# Fitting a nanobody to a phage ABA sandwich domain

The surface our nanobody covers lies on a phage ABA sandwich domain-containing protein, and it has two parts. One is a loop near the N-terminus that runs into a helix. The other is a longer loop flanked by short strands. Together they offer aliphatic side chains, exposed backbone and a few charges.

Here is the target: MTEELVTLETAKLLKEKGFNERKYLIDVSTLNHCYKYLSVPPQSVAQKWLRETKNIHICVYNCACGYGYEISKADNGTHITSSVYEGPNDGGKWDVYEDALEAGLQEALKLI

And here is the starting nanobody: QVQLVESGGGLVQAGGSLRLSCAASGRTSHILAMGWYRQAPGKQRELVAAINVLDGIDYGDFVKGRFTISRGNAKNTVYLQMNSLSVEDTAVYYCAALDLRSLLNRGPDDLGFLYWGQGTQVTVSS

Computed backbone of the complex, before any changes:
Amino acid sequence: MTEELVTLETAKLLKEKGFNERKYLIDVSTLNHCYKYLSVPPQSVAQKWLRETKNIHICVYNCACGYGYEISKADNGTHITSSVYEGPNDGGKWDVYEDALEAGLQEALKLI
Amino acid sequence: QVQLVESGGGLVQAGGSLRLSCAASGRTSHILAMGWYRQAPGKQRELVAAINVLDGIDYGDFVKGRFTISRGNAKNTVYLQMNSLSVEDTAVYYCAALDLRSLLNRGPDDLGFLYWGQGTQVTVSS
Repeated sequence: MTEELVTLETAKLLKEKGFNERKYLIDVSTLNHCYKYLSVPPQSVAQKWLRETKNIHICVYNCACGYGYEISKADNGTHITSSVYEGPNDGGKWDVYEDALEAGLQEALKLI
Repeated sequence: QVQLVESGGGLVQAGGSLRLSCAASGRTSHILAMGWYRQAPGKQRELVAAINVLDGIDYGDFVKGRFTISRGNAKNTVYLQMNSLSVEDTAVYYCAALDLRSLLNRGPDDLGFLYWGQGTQVTVSS
């Protein structure tokens, strides 16, 4: 039932790149007097936002060595990059799907 | 799921300094804040200092500029520099962390999901 939330590092990148969904705002001033907010969405919401607003599609794929990711243009599928460029295998670096997706989200956010 | 390991406590003369450190390990990707509390015998545990994920800082009123909290970058580590210590600072100092998932699932007990270290004794002699 509960979707995996982006990491706080990814949430900070999302904020830097203009993600401003109020539904997922959290109050990070719980231990202090500042009213500071950070939007921490589910991974799927971040993925959709990149696809719909930044023309970036992220695909997580499975292979013998684990999950990897590919990033392409959302409107036509033109390849941009992949986890294959970071390792000796087919880019399958993660045992957990959500870890590969998180890595893909962070890489995509650096491209914009 | 989050483990906190403290170090740096001990015995120090009044007017002296100590530096405490705390490292978080385990599932640390959603830690909203880390900080220090202290408890002297017969007293309630009280906030010393806290730093949040956006580098907002809060100090207990008794600190009066004598202590400084800071963050180590790549390790979910916080430091407490304690200067101008007095005998009233003698206490067990506890590292604490607040996790987002605990906050989102919180019931009526707002502090029920804070993670705590084992504590480190700070003793200030005159």

Residues are numbered sequentially along each chain, with no antibody scheme. Every structure and outcome you will meet is a computer model's view of the interface, and none comes from the lab.

At the start, the binder's CDR1 lies along target V6, T7 and L8, its CDR2 covers target residues between V28 and L38, and its CDR3 reaches target E4, I26 and V40. Each design is made from the best design so far and compared with it.

1. The V53F change seems to hurt predicted binding. Binder V53, in CDR2, rests against target L8 and V28, and with phenylalanine there the model finds no convincing placement for the nanobody. Both side chains are hydrophobic, so the likely trouble is fitting a larger ring among the present neighbours.

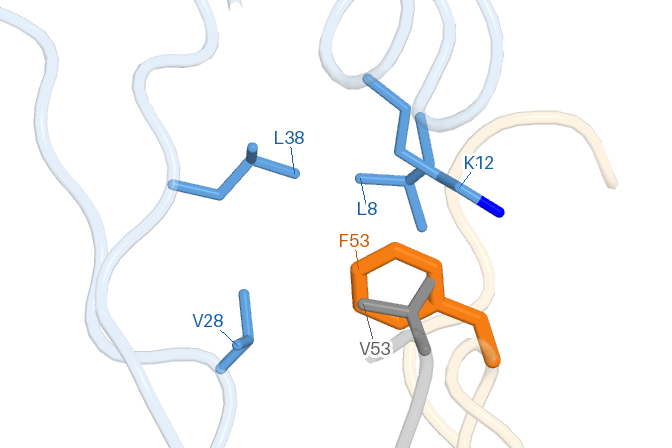
V53F, with the old side chain in gray, the new one in orange, and target L8, K12, V28 and L38 in blue. Only one of the repeated predictions is pictured each time, with dashes for its possible hydrogen bonds; the text goes by what most predictions agree on, which may be fewer bonds.

2. The L32G, L54F, R101N variant's predicted affinity for the target falls sharply. Beforehand, binder L32 touches target L8 and I26, binder L54 meets target V28, K36 and L38, and binder R101 forms a salt bridge with target E4. Afterwards, no reliable complex emerges. All three CDRs are disturbed together, so we cannot single out a culprit.

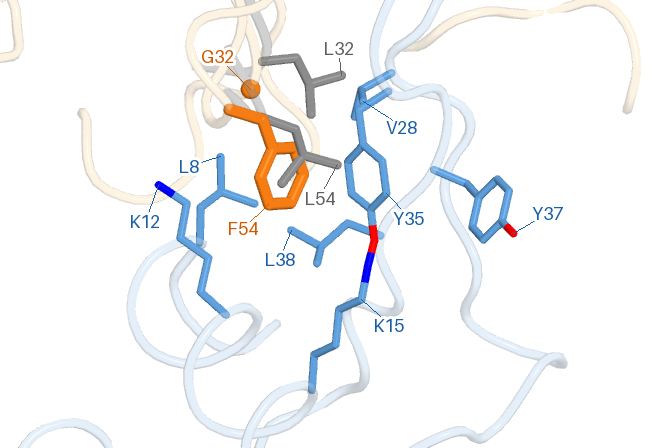
L54F and L32G, with target residues including L8, K12, V28 and L38.

3. Consequence of L54F alone: much weaker predicted binding. The binder's leucine fits among target V28, K36 and L38, whereas the phenylalanine version cannot be placed with confidence. A flat, rigid ring is apparently a poor substitute in this setting, and it could account for much of the previous loss.

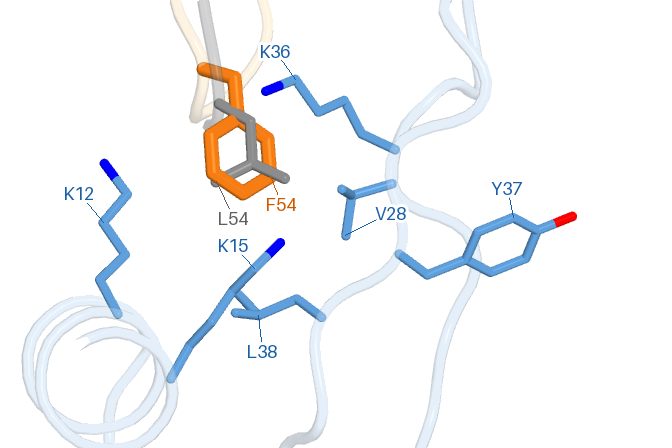
L54F beside target K12, K15, V28, K36, Y37 and L38.

4. Together, R27K, S29Y and V53E seem to hurt modelled binding badly. Binder R27 has no stable partner, while binder S29 touches target T7 and makes a backbone hydrogen bond with target L8. The mutant's position is uncertain. Putting a charged glutamate where valine meets target L8 and V28 is plausibly costly, though the bulky tyrosine could contribute too.

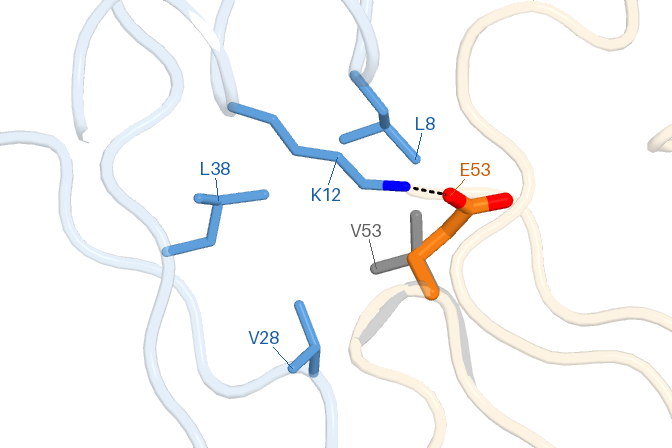
V53E beside target L8, K12, V28 and L38.

5. The H30L variant's computed affinity drops steeply. Binder H30, in CDR1, hydrogen-bonds to the backbone of target V6 and leans on target T7. With leucine, no dependable binding mode appears. Leucine's side chain cannot make that hydrogen bond, which suggests that this site needs more than hydrophobic bulk.

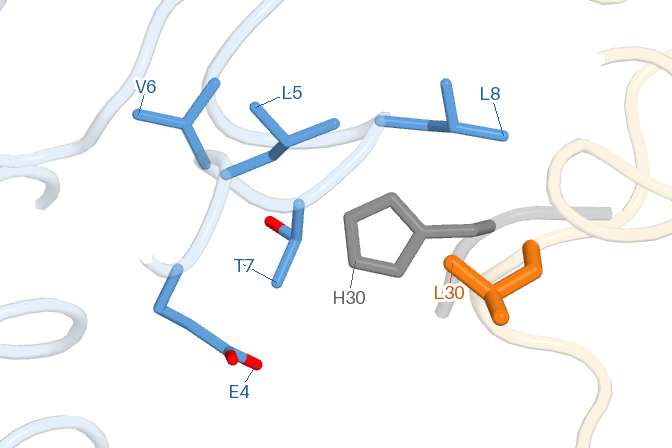
H30L along target E4, L5, V6, T7 and L8.

6. Consequence of V53S with L54I: greatly weakened binding in the prediction. The original pair covers target L8, V28, K36 and L38, and the new pair gives no trustworthy arrangement. Serine is small and polar, and isoleucine branches closer to the backbone than leucine, so either might spoil the fit to this largely nonpolar patch.

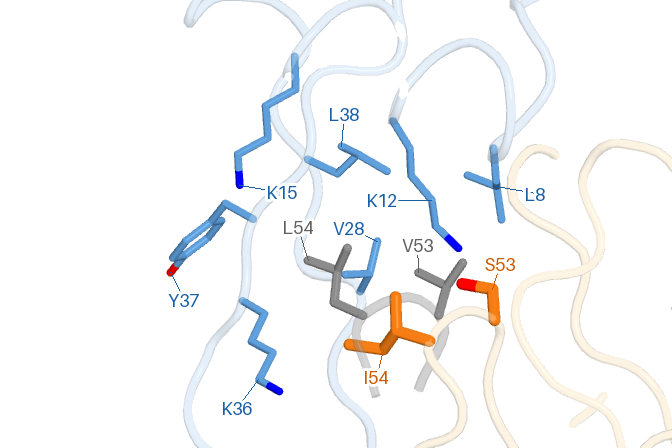
L54I and V53S, with target residues including L8, V28, K36 and L38.

7. The G56P and D58N changes seem to hurt predicted binding. In CDR2, the backbone of G56 hydrogen-bonds to target N32, and binder D58 lies against the same residue. The mutant does not dock convincingly. Proline may distort a turn that glycine allows, but we cannot separate that from losing the aspartate's charge. We keep the starting sequence.

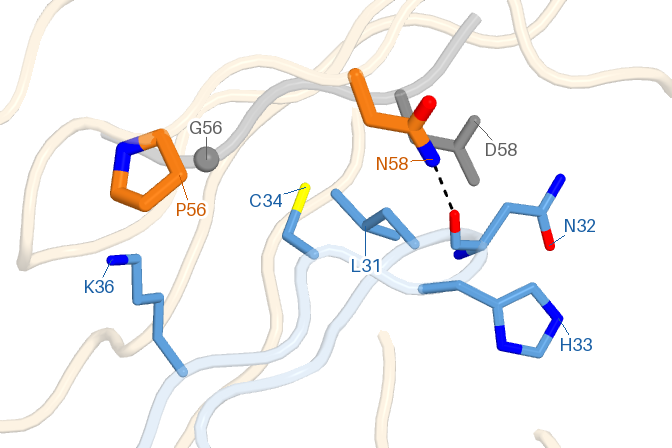
D58N and G56P near target L31, N32, H33, C34 and K36.

8. The H30W variant's predicted affinity for the target increases. Tryptophan keeps the hydrogen bond to the backbone of target V6 and the contact with T7, and it also reaches target E4. Elsewhere, target L31 trades its contact with binder A50 for one with L47, and its backbone gains a hydrogen bond to binder D58. Like histidine, and unlike leucine, tryptophan has a ring NH, so it probably preserves the polar anchor while adding surface. This becomes the best design so far.

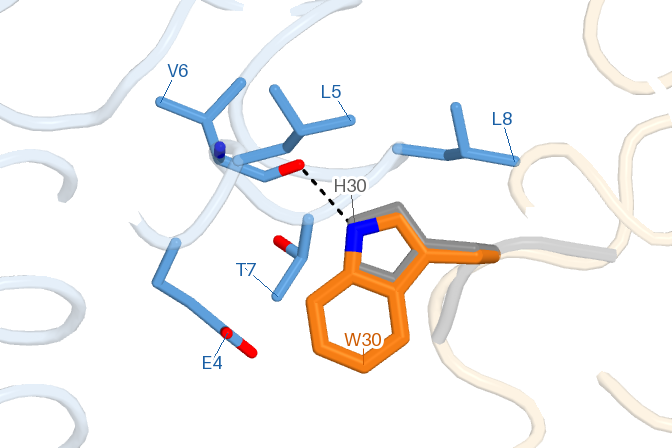
H30W along target E4, L5, V6, T7 and L8.

9. Consequence of L32I with N52I: weakened binding in the model. Binder position 32 keeps target L8 but exchanges I26 for L31. Binder position 52 gives up its hydrogen bond to the backbone of target V28 and its contact with T30, and also settles against L31. The nanobody shifts, and binder S29 loses its backbone bond to target L8. The new contacts, including some from binder W30, apparently do not repay those losses.

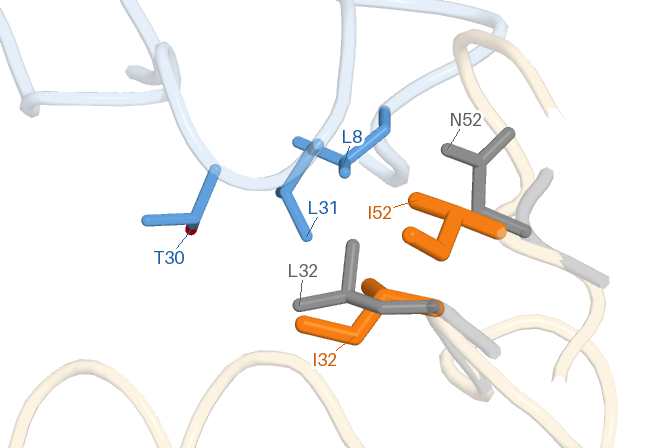
L32I and N52I near target L8, T30 and L31, with the old binder laid onto the new pose.

10. The A50Y and L54W changes seem to do heavy damage to predicted binding. In the best design so far, binder A50 touches target T30, and binder L54 touches target V28 and L38. With two large aromatics there, the model cannot settle on a complex. Crowding is a reasonable guess, at either site or both.

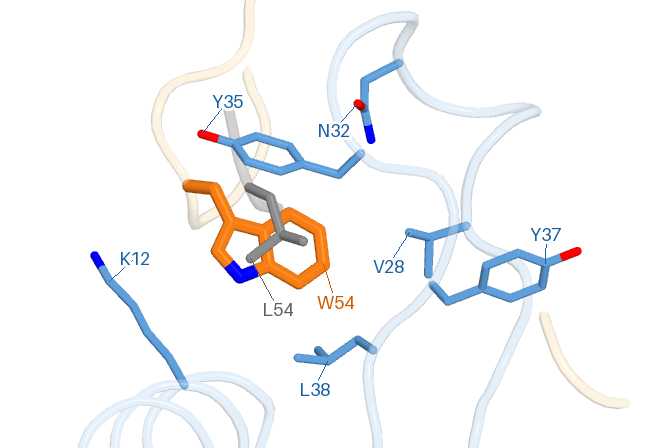
L54W, with target residues including K12, V28, N32 and L38.

11. The S29G, L103Y variant's expected affinity increases. Glycine at binder position 29 loses serine's contact with target T7 but keeps the backbone hydrogen bond to L8, which needs no side chain. Position 103, in CDR3, makes no lasting contact before or after. The contacts do not explain this gain, and both mutations are carried forward.

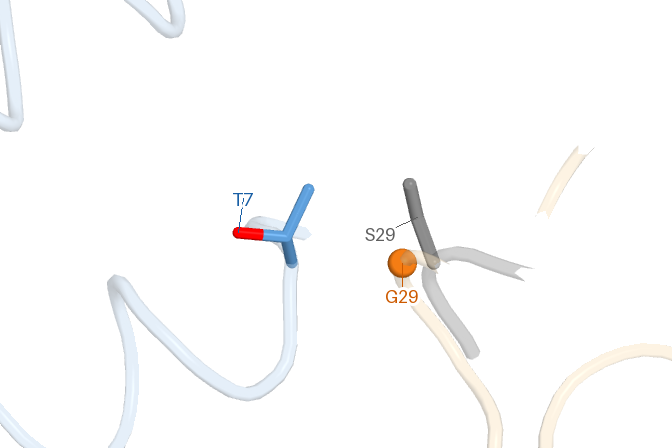
S29G beside target T7.

12. Consequence of G29S, W30H and R101Q: far weaker predicted binding. The first two restore the original CDR1, regaining serine's contact with target T7 and losing tryptophan's with target E4. Glutamine also removes the salt bridge from binder position 101 to E4. Binder D58 lets go of target T30 and L31, although binder A33 and Y103 gain contacts. Releasing E4 from both sides may matter, but no mutation is isolated here.

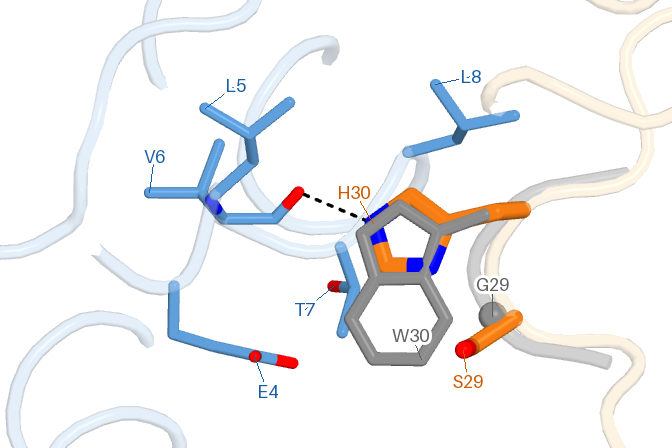
W30H and G29S along target E4, L5, V6, T7 and L8.

13. Together, V53F, L54F and L111K seem to help predicted binding. Binder V53 touches target L8 and V28, with a backbone hydrogen bond to K12, whereas F53 lies along the target helix on L8, E9 and K12. Binder F54 keeps target V28 and K36 but leaves K12 and L38. Position 111, in CDR3, has no steady partner either way. The nanobody shifts, bringing its L32 onto target V28 and T30 and moving the hydrogen bond of its N52 from target V28 to T30. Remember that each phenylalanine hurts on its own in the starting sequence. Perhaps the shift makes room for both rings, though K111 and the mutations already adopted may play a part. We carry all three forward.

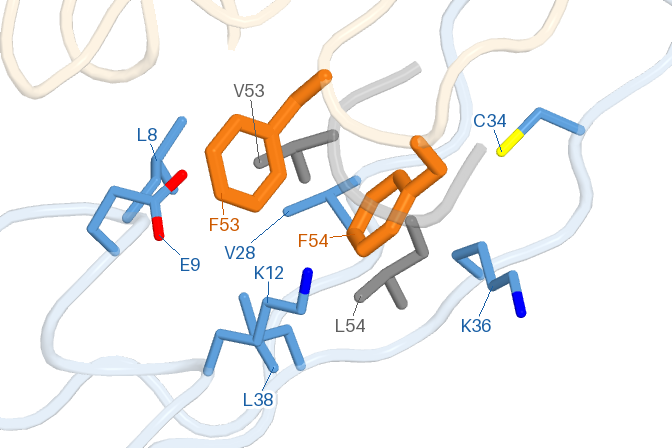
L54F and V53F, with target residues including L8, E9, K12, V28 and K36.

14. The A33L, I57T, R101P variant's computed affinity is roughly maintained. Binder A33 only grazes target T30, while leucine rests on both T30 and L31. Binder position 57 just brushes target L31 and H33 in either form. By now binder R101 has no persistent contact, so proline has no salt bridge to break, which may be why it is tolerated. We adopt none of these.

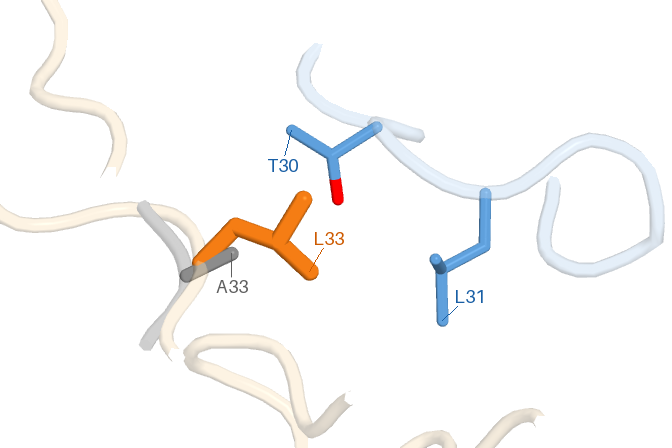
A33L beside target T30 and L31.

15. Consequence of D109E: essentially preserved binding in the model. Neither acid at this CDR3 position engages the target steadily, so a slightly longer side chain of the same charge presumably has little to alter. The best design so far keeps D109.

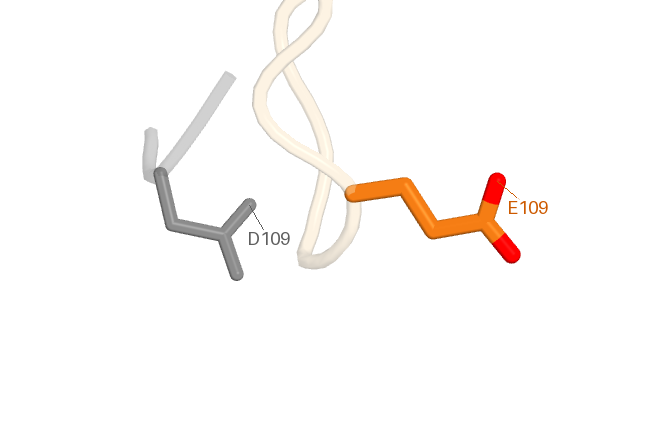
D109E, with the old binder laid onto the new pose and no target residue near enough to draw.

16. The G29Q change seems to hurt predicted binding. Glutamine keeps the backbone bond to target L8 and adds a contact with T7. Farther away, binder A33 gains a contact with target T30, while binder N52 loses its hydrogen bond to that residue. Glycine may let CDR1 sit more comfortably, and an extra contact is evidently no guarantee of improvement.

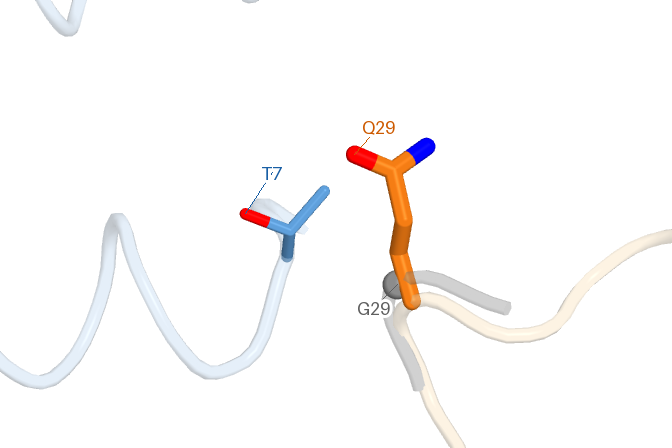
G29Q beside target T7.

The overall best is design 13, carrying S29G, H30W, V53F, L54F, L103Y and L111K. Its interface is modelled with confidence, and its predicted binding is far better than at the start.

Here is its sequence: QVQLVESGGGLVQAGGSLRLSCAASGRTGWILAMGWYRQAPGKQRELVAAINFFDGIDYGDFVKGRFTISRGNAKNTVYLQMNSLSVEDTAVYYCAALDLRSYLNRGPDDKGFLYWGQGTQVTVSS

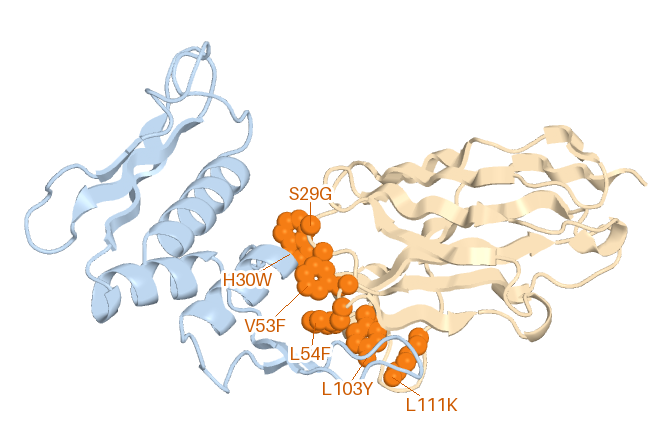
The whole final complex, with the target in pale blue, the binder in pale orange and the side chains that differ from the start as orange spheres.

So what does this target want from a binder? Along its N-terminal stretch, the predictions favor hydrogen bonds to exposed backbone. Binder position 30 does best with a large ring that can donate one: W30 bonds to the backbone of target L5 and V6 while covering E4, V6 and T7. Binder position 29 holds target L8 through its own backbone, and glycine is preferred to glutamine there. Target E4 pairs with a binder arginine, initially R101 and finally R27.

Around target L8 and V28, the predictions favor hydrophobic side chains at binder positions 32, 53 and 54, with the two phenylalanines succeeding only together, in the final sequence. On the longer target loop, the favored design keeps polar partners, binder N52 for target T30 and binder D58 for target H33. Binder Y103 bonds to the backbone of target S29, while binder A50 and L104 rest on target L31 and I26, respectively.

The predictions argue against leucine at binder position 30 and against a lone phenylalanine at 53 or 54 in the starting sequence. More tentatively, because these come with other mutations, they discourage a charged or small polar residue at 53, glycine at 32, a hydrophobic replacement for N52 and proline at 56.